# A minibinder against a Fluviicoccus surface-adhesin protein E-like domain

The binder covers a surface of β-strands, adjoining loops and a short stretch of helix, where charged side chains lie among aromatic and aliphatic ones. This surface belongs to a surface-adhesin protein E-like domain-containing protein from Fluviicoccus, and the sequence shown may be one domain of it.

Target sequence: MRILPLALLAALPLLAHAETWSPAASRDGDTWTVDTDSIKSLTVAGKTVKQVSVRAKYKEITEDLGRQYNEVQTTDIYDCAGNTSATREEKQSLSGKPVHSRTTPDDQLEYIDIFPNTASADIAKVVCGK

Starting binder, 76 residues with four helices: RRWTPEEFREALEQLADNALGSGRTPSEVAAELFEFIEYGRREEGLSPAQARDILEFFASLSGSDFFEIRDRLRKR

The predicted pose of the binder on its target:
Amino acid sequence: MRILPLALLAALPLLAHAETWSPAASRDGDTWTVDTDSIKSLTVAGKTVKQVSVRAKYKEITEDLGRQYNEVQTTDIYDCAGNTSATREEKQSLSGKPVHSRTTPDDQLEYIDIFPNTASADIAKVVCGK
Amino acid sequence: RRWTPEEFREALEQLADNALGSGRTPSEVAAELFEFIEYGRREEGLSPAQARDILEFFASLSGSDFFEIRDRLRKR
Repeated sequence: MRILPLALLAALPLLAHAETWSPAASRDGDTWTVDTDSIKSLTVAGKTVKQVSVRAKYKEITEDLGRQYNEVQTTDIYDCAGNTSATREEKQSLSGKPVHSRTTPDDQLEYIDIFPNTASADIAKVVCGK
Repeated sequence: RRWTPEEFREALEQLADNALGSGRTPSEVAAELFEFIEYGRREEGLSPAQARDILEFFASLSGSDFFEIRDRLRKR
């Protein structure tokens, strides 16, 4: 029985992950990009929502809850019909170095109104097709 | 206990009304707003982006730069 090295390479997930990071918001030197390949529909508590990966890069270092960071990647949940969003996962970095991460259980997600003239409103245009 | 989305929104509406009221300084509004944001960040799972959205929304109502005010207060 022969095992081809190429068959093992074909099983490798070298091309399994596609990412397309598109600019979604820019405010006062801060930027938000959305991975449009990560957008997927889910059902949570009987409603259809969209999940998306978002990267925030801040011009200034943010200090909050005893930590410093200037980059955050989140896994966000957008309730496009209800115009609200929640954050399932948050990963903070300071100039590329991981600082902290938090994952919120589904029964603890806080859905916040998407206010006009905000980064989340701009992201919602990309995620929800508004 | 955790707030419902309605209770959270009502608290924000009260803060917005306070921010637009006469006789309030930007520092007074900021102090109340940052206490609310810190609670939400710590206890309610607000993300940094949602916290910034709330601050940007209030800035649009009042014309104040709440991030700058926060940074000045932290230097004390």

All structures and binding outcomes here are computer predictions, not measurements. Each trial mutates the running best and is compared with it.

## The flanks of the interface

In trial 1, with F8I and I54L in place, the binder is predicted to bind worse. Beforehand, F8 in helix 1 rests on target I112, and I54 in helix 3 grazes target F115. The variant cannot be placed reliably, so neither mutation can be singled out.

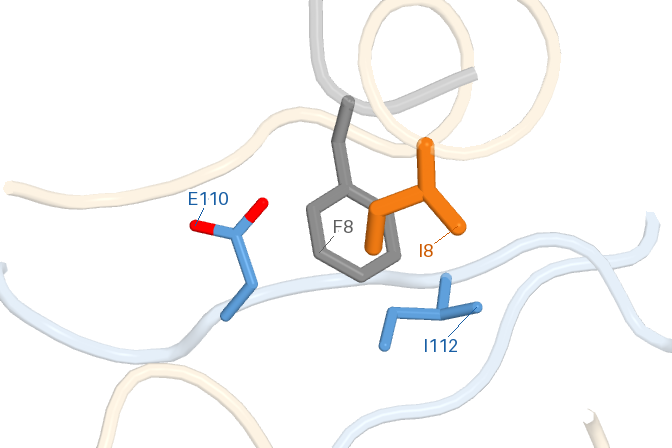
F8I beside target E110 and I112, with the old side chain gray, the new one orange and target residues blue. In every panel, a dashed line is a polar contact in that particular model; a bond that most other predictions lack is treated as absent in the text.

In trial 2, R2N and R42Y are expected to disfavor complex formation. R2 in the N-terminal loop originally lies against target Q108, and R42 in helix 2 against target L65. The new contacts are unknown because the binding geometry is uncertain.

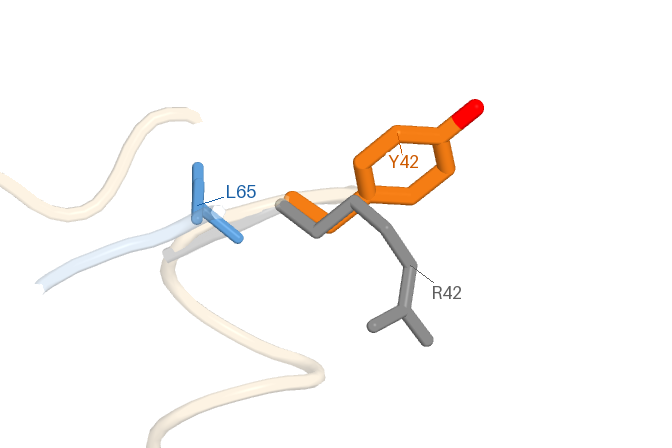
R42Y beside target L65.

The R74F variant of trial 3 is kept, with better predicted binding. In helix 4, arginine's hydrogen bond to the backbone of target E63 gives way to packing against target T62 and D64, while binder R52 loses its hydrogen bond to target T62. A flat ring may fit this strand better than a flexible, charged chain, despite the nearby acids.

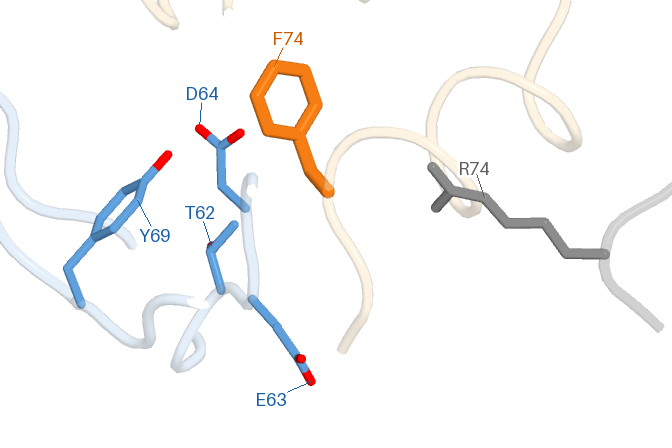
R74F with target T62, E63, D64 and Y69, the old binder laid onto the new pose.

## Helix 3 and the surrounding contacts

In trial 4, the computed effect of E44G, R52H and E56R on binding is an improvement. Glycine in helix 2 removes a negative charge close to target E110. In helix 3, H52 touches target Y58 more lightly than arginine does, and R56 gains a salt bridge to target D28, though it approaches the like-charged target R27. Binder F67 also meets target D28. Better charge matching may explain the gain, but no mutation is isolated. All three carry forward.

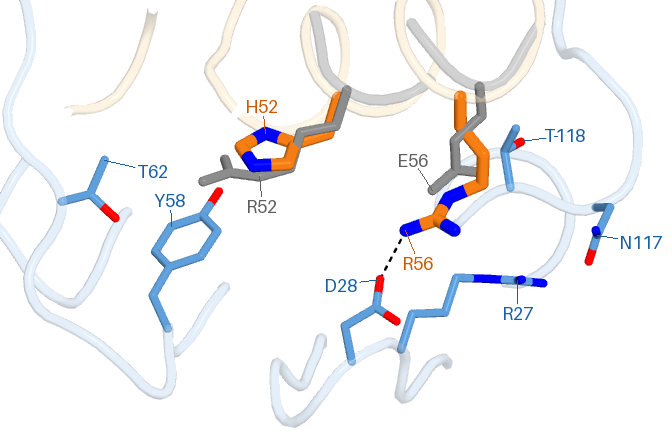
E56R and R52H among target R27, D28, Y58, T62, N117 and T118.

With R2Q in place in trial 5, modelled binding is far worse. The arginine hydrogen-bonds to target Q108, whereas glutamine finds no stable partner. The shorter, neutral side chain may fail to hold the N-terminal loop against the target.

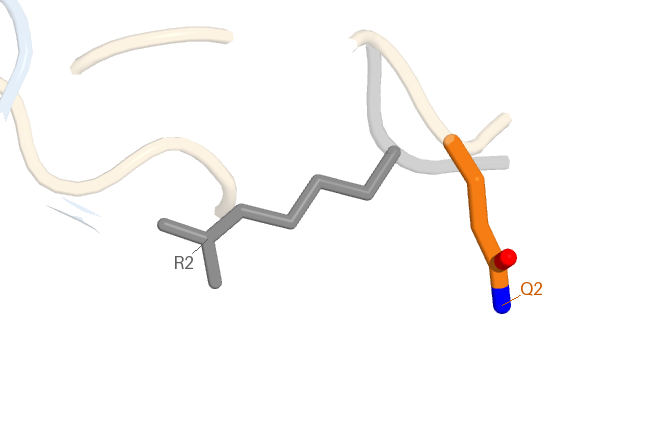
R2Q, the old binder laid onto the new pose, with no target residue close enough to draw.

In trial 6, G44N and A49I are predicted to favor complex formation, and both are retained. A49 in helix 3 only skims target W32 and Y58, while isoleucine settles against target W32, V54 and A56. Binder N44 leans on target E110, and binder P5 shifts to target T84 and Y111. Filling a hydrophobic patch is a plausible cause, although the mutations are not separated. Binder R2 loses its hydrogen bond to target Q108, so that bond appears dispensable here.

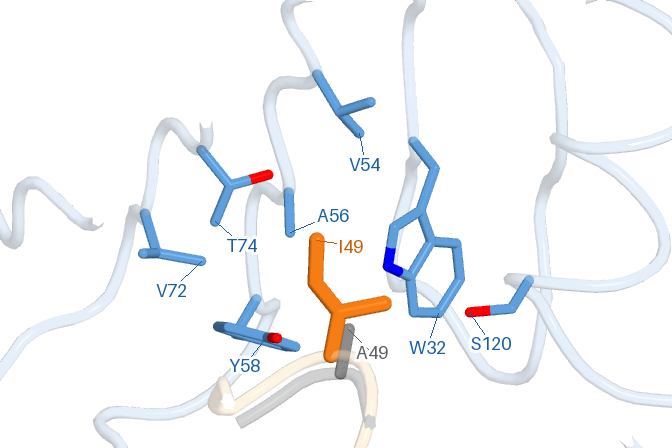
A49I among target W32, V54, A56, Y58, V72, T74 and S120.

The S47V and I54V variant of trial 7 is dropped, with far worse predicted binding. In the running best, S47 in the loop before helix 3 sits against target T87, and I54 against target I112. The variant yields no dependable arrangement. Branched valine may crowd the loop, but shortening residue 54 could also contribute.

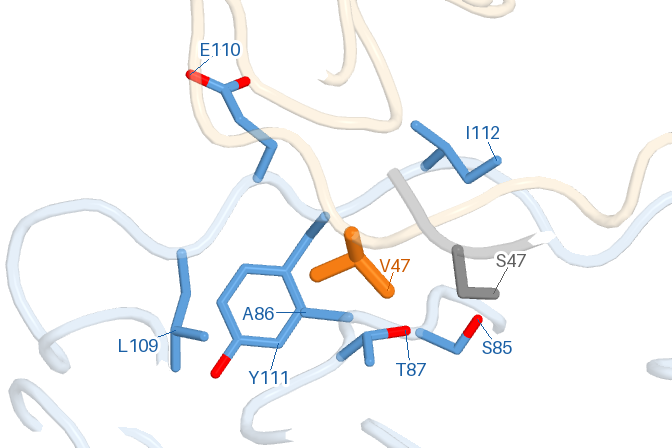
S47V near target S85 to T87 and L109 to I112, the variant laid onto the earlier design's pose.

In trial 8, the modelled effect of N44G and F57Y on binding is an improvement, and both carry forward. The restored glycine makes only faint contact with target E110. Y57 in helix 3 keeps phenylalanine's packing against target F115 and P116, a natural partner surface for an aromatic ring. Binder W3, P5 and R9 gain contacts with target E110, I112 and D113, respectively. The benefit may come from this closer seating, and neither mutation can claim it alone.

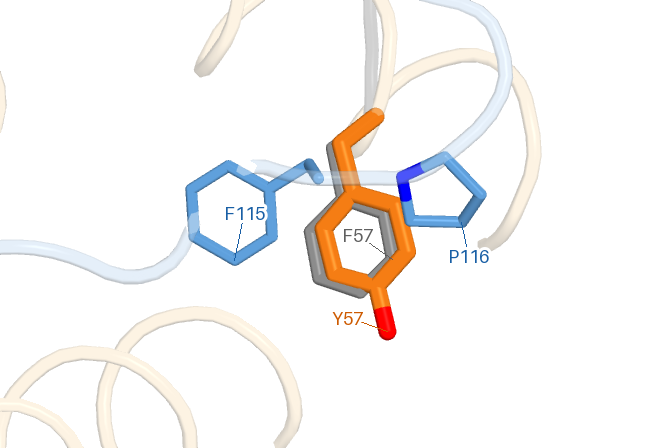
F57Y beside target F115 and P116.

## Helices 1 and 3 and the N-terminus

With E13R in place in trial 9, the binder is expected to bind worse. Glutamate at this helix 1 position has no lasting target contact, while arginine forms a salt bridge with target D113. Binder F8 and L12 gain packing, but W3 leaves target E110 and I112, and P5 leaves target T84. The new charge pair apparently does not repay the mutation's other costs.

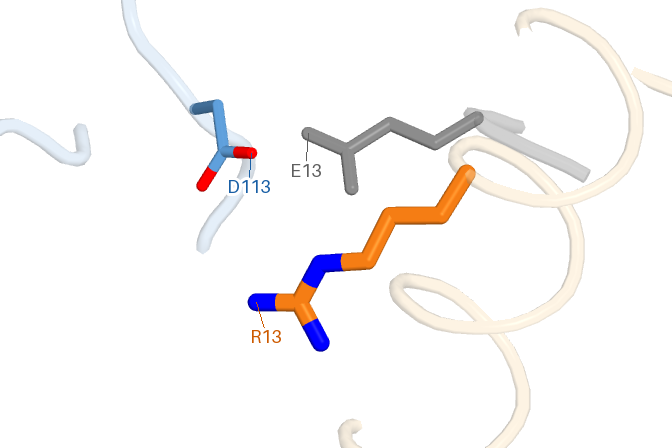
E13R beside target D113, the old binder laid onto the new pose.

In trial 10, D53E is predicted to strongly disfavor complex formation. The helix 3 aspartate hydrogen-bonds to the backbone of target A119 and S120 and to the S120 side chain. Glutamate bonds to target T118 and the A119 backbone but loses S120. Aspartate often caps the start of a helix, and an extra methylene probably spoils such a fit here.

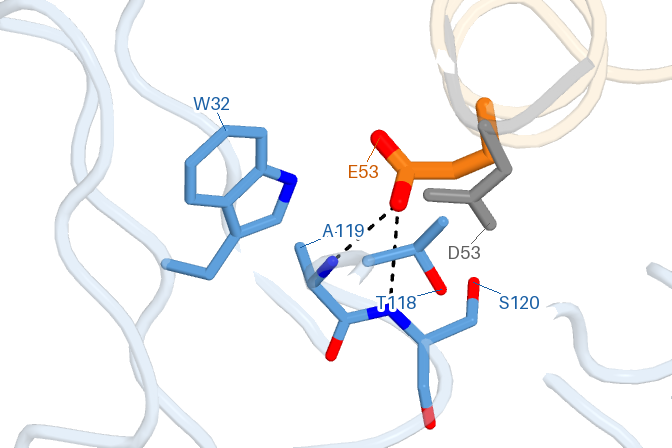
D53E with target W32, T118, A119 and S120.

The F58V variant of trial 11 is set aside, as its computed binding is far worse. Neither residue at this helix 3 position steadily touches the target, so direct contacts do not explain the result. Binder W3 and P5 both lose target I112, which suggests that the large ring may support the binder's own shape.

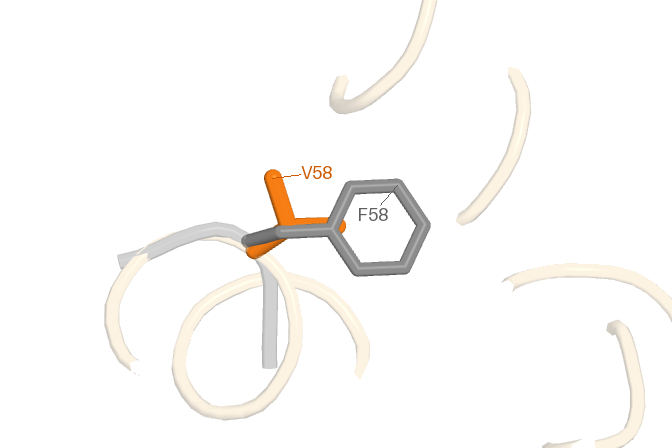
F58V, with no target residue close enough to draw.

In trial 12, the predicted effect of R1M and E13R on binding is a reduction. The terminal R1 brushes target E110, whereas neither M1 nor R13 holds a target contact. Binder W3 again loses its packing, and R9 leaves target F115. E13R is unfavorable alone, so R1M need not be responsible.

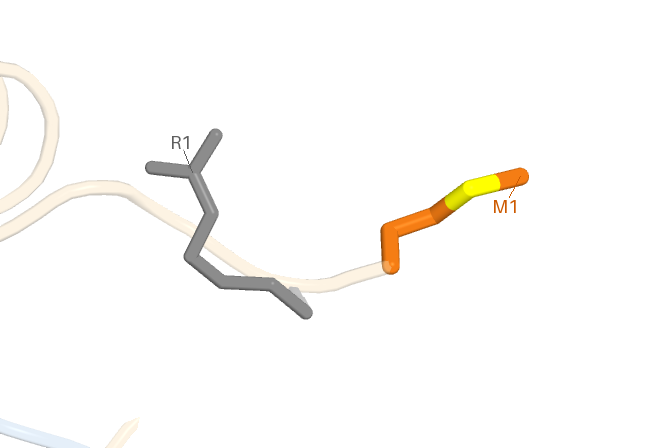
R1M, the old binder laid onto the new pose, with no target residue in drawing range.

## The central loop and neighboring helices

With L46Y, S47L and F74K in place in trial 13, modelled binding is far worse. In the loop, Y46 lies against target E110 and I112 but lacks leucine's backbone hydrogen bond to target R102. L47 extends beyond target T87 to E90 and R102, and binder R41 loses its salt bridge to target E90. K74 exchanges the ring's contacts with target T62 to D64 for a salt bridge to target E60 and a hydrogen bond to the I61 backbone. Loop crowding and loss of the ring are both possible causes.

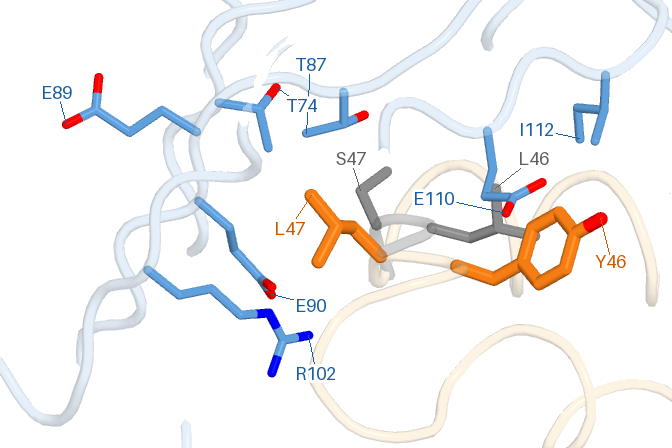
L46Y and S47L among target T74, T87, E89, E90, R102, E110 and I112.

In trial 14, L12I and R56I are expected to leave complex formation about the same, and they are not retained. Either residue 12 contacts target F115 from helix 1. I56 stays against target T118 but loses both the attraction to target D28 and the repulsion from target R27, changes that may roughly cancel.

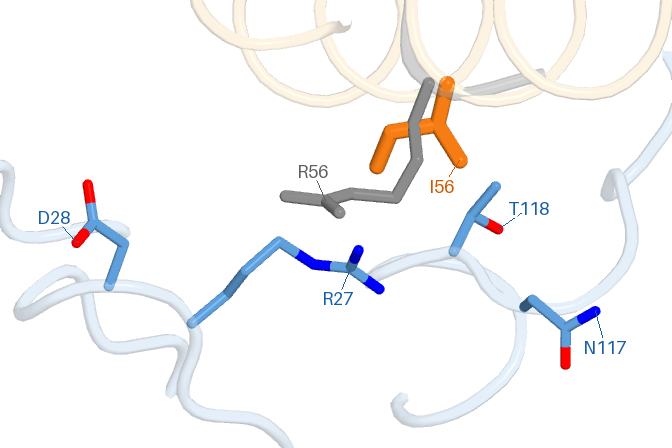
R56I with target R27, D28, N117 and T118.

The P48L and I54V variant of trial 15 brings no clear gain or loss in predicted binding, so the running best stands. At the start of helix 3, leucine keeps proline's contacts with target Y69, V72 and E90, and adds D64, Q92 and a backbone hydrogen bond to E90. Binder V54 largely withdraws from target I112. The two effects may offset each other, but the tolerance of I54V here points toward S47V as the main liability in trial 7.

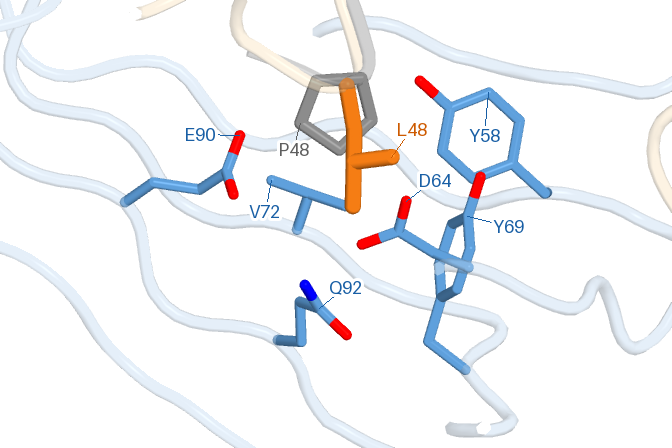
P48L among target Y58, D64, Y69, V72, E90 and Q92.

In trial 16, the computed effect of E13R and R42E on binding is a reduction. R42 only grazes target L65 and R102, while glutamate rests against L65. Binder R13 has no stable partner, and W3 loses target E110. The result resembles that of E13R alone and says little about R42E.

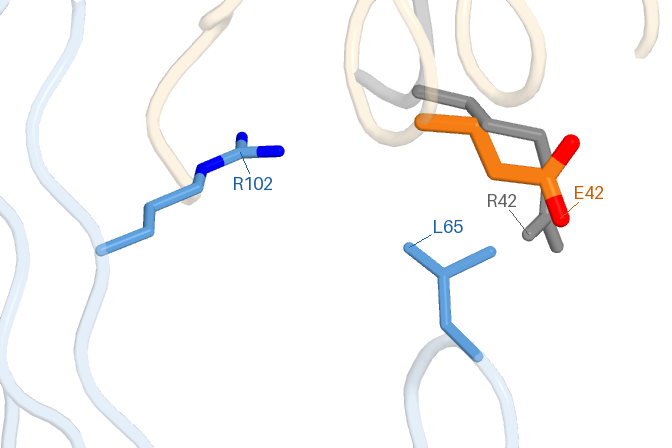
R42E beside target L65 and R102.

## The interface as a whole

The overall best is the design from trial 8, which carries E44G, A49I, R52H, E56R, F57Y and R74F. It is predicted to bind far better than the starting binder, with a confidently modelled interface.

Final sequence: RRWTPEEFREALEQLADNALGSGRTPSEVAAELFEFIEYGRREGGLSPIQAHDILRYFASLSGSDFFEIRDRLFKR

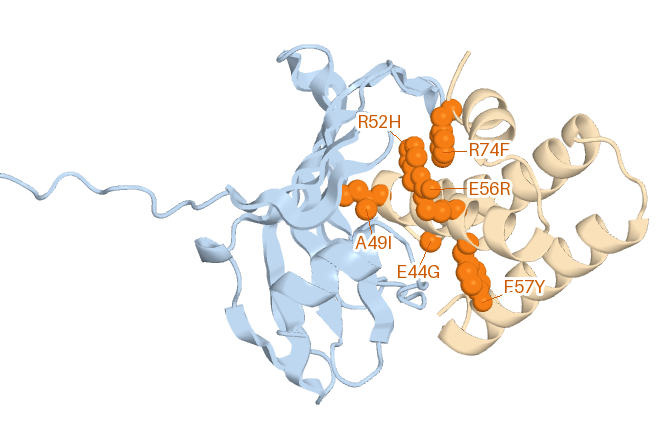
The final complex, with the target pale blue, the binder pale orange and side chains that differ from the start as orange spheres.

The predictions favor a binder centered on helix 3, with an aliphatic residue at 49 against target W32, V54 and A56, aspartate at 53 for target A119 and S120, and an aromatic ring at 57 on target F115 and P116. Phenylalanine at 74 suits target T62 to D64. Binder Q50 hydrogen-bonds to target S85 and T87, and binder R41 pairs with target D64 and E90, although neither is varied. The N-terminal loop and helix 1 cover the target loop from E110 to F115.

The predictions also favor keeping binder R2 and F58 and, less certainly, a small residue at 47 and no negative charge at 44. Positions 12, 48 and 56 appear more tolerant in the combinations tried. The changes to avoid are lengthening D53, shrinking F58, placing glutamine at 2 or arginine at 13, and probably adding bulk to the loop before helix 3.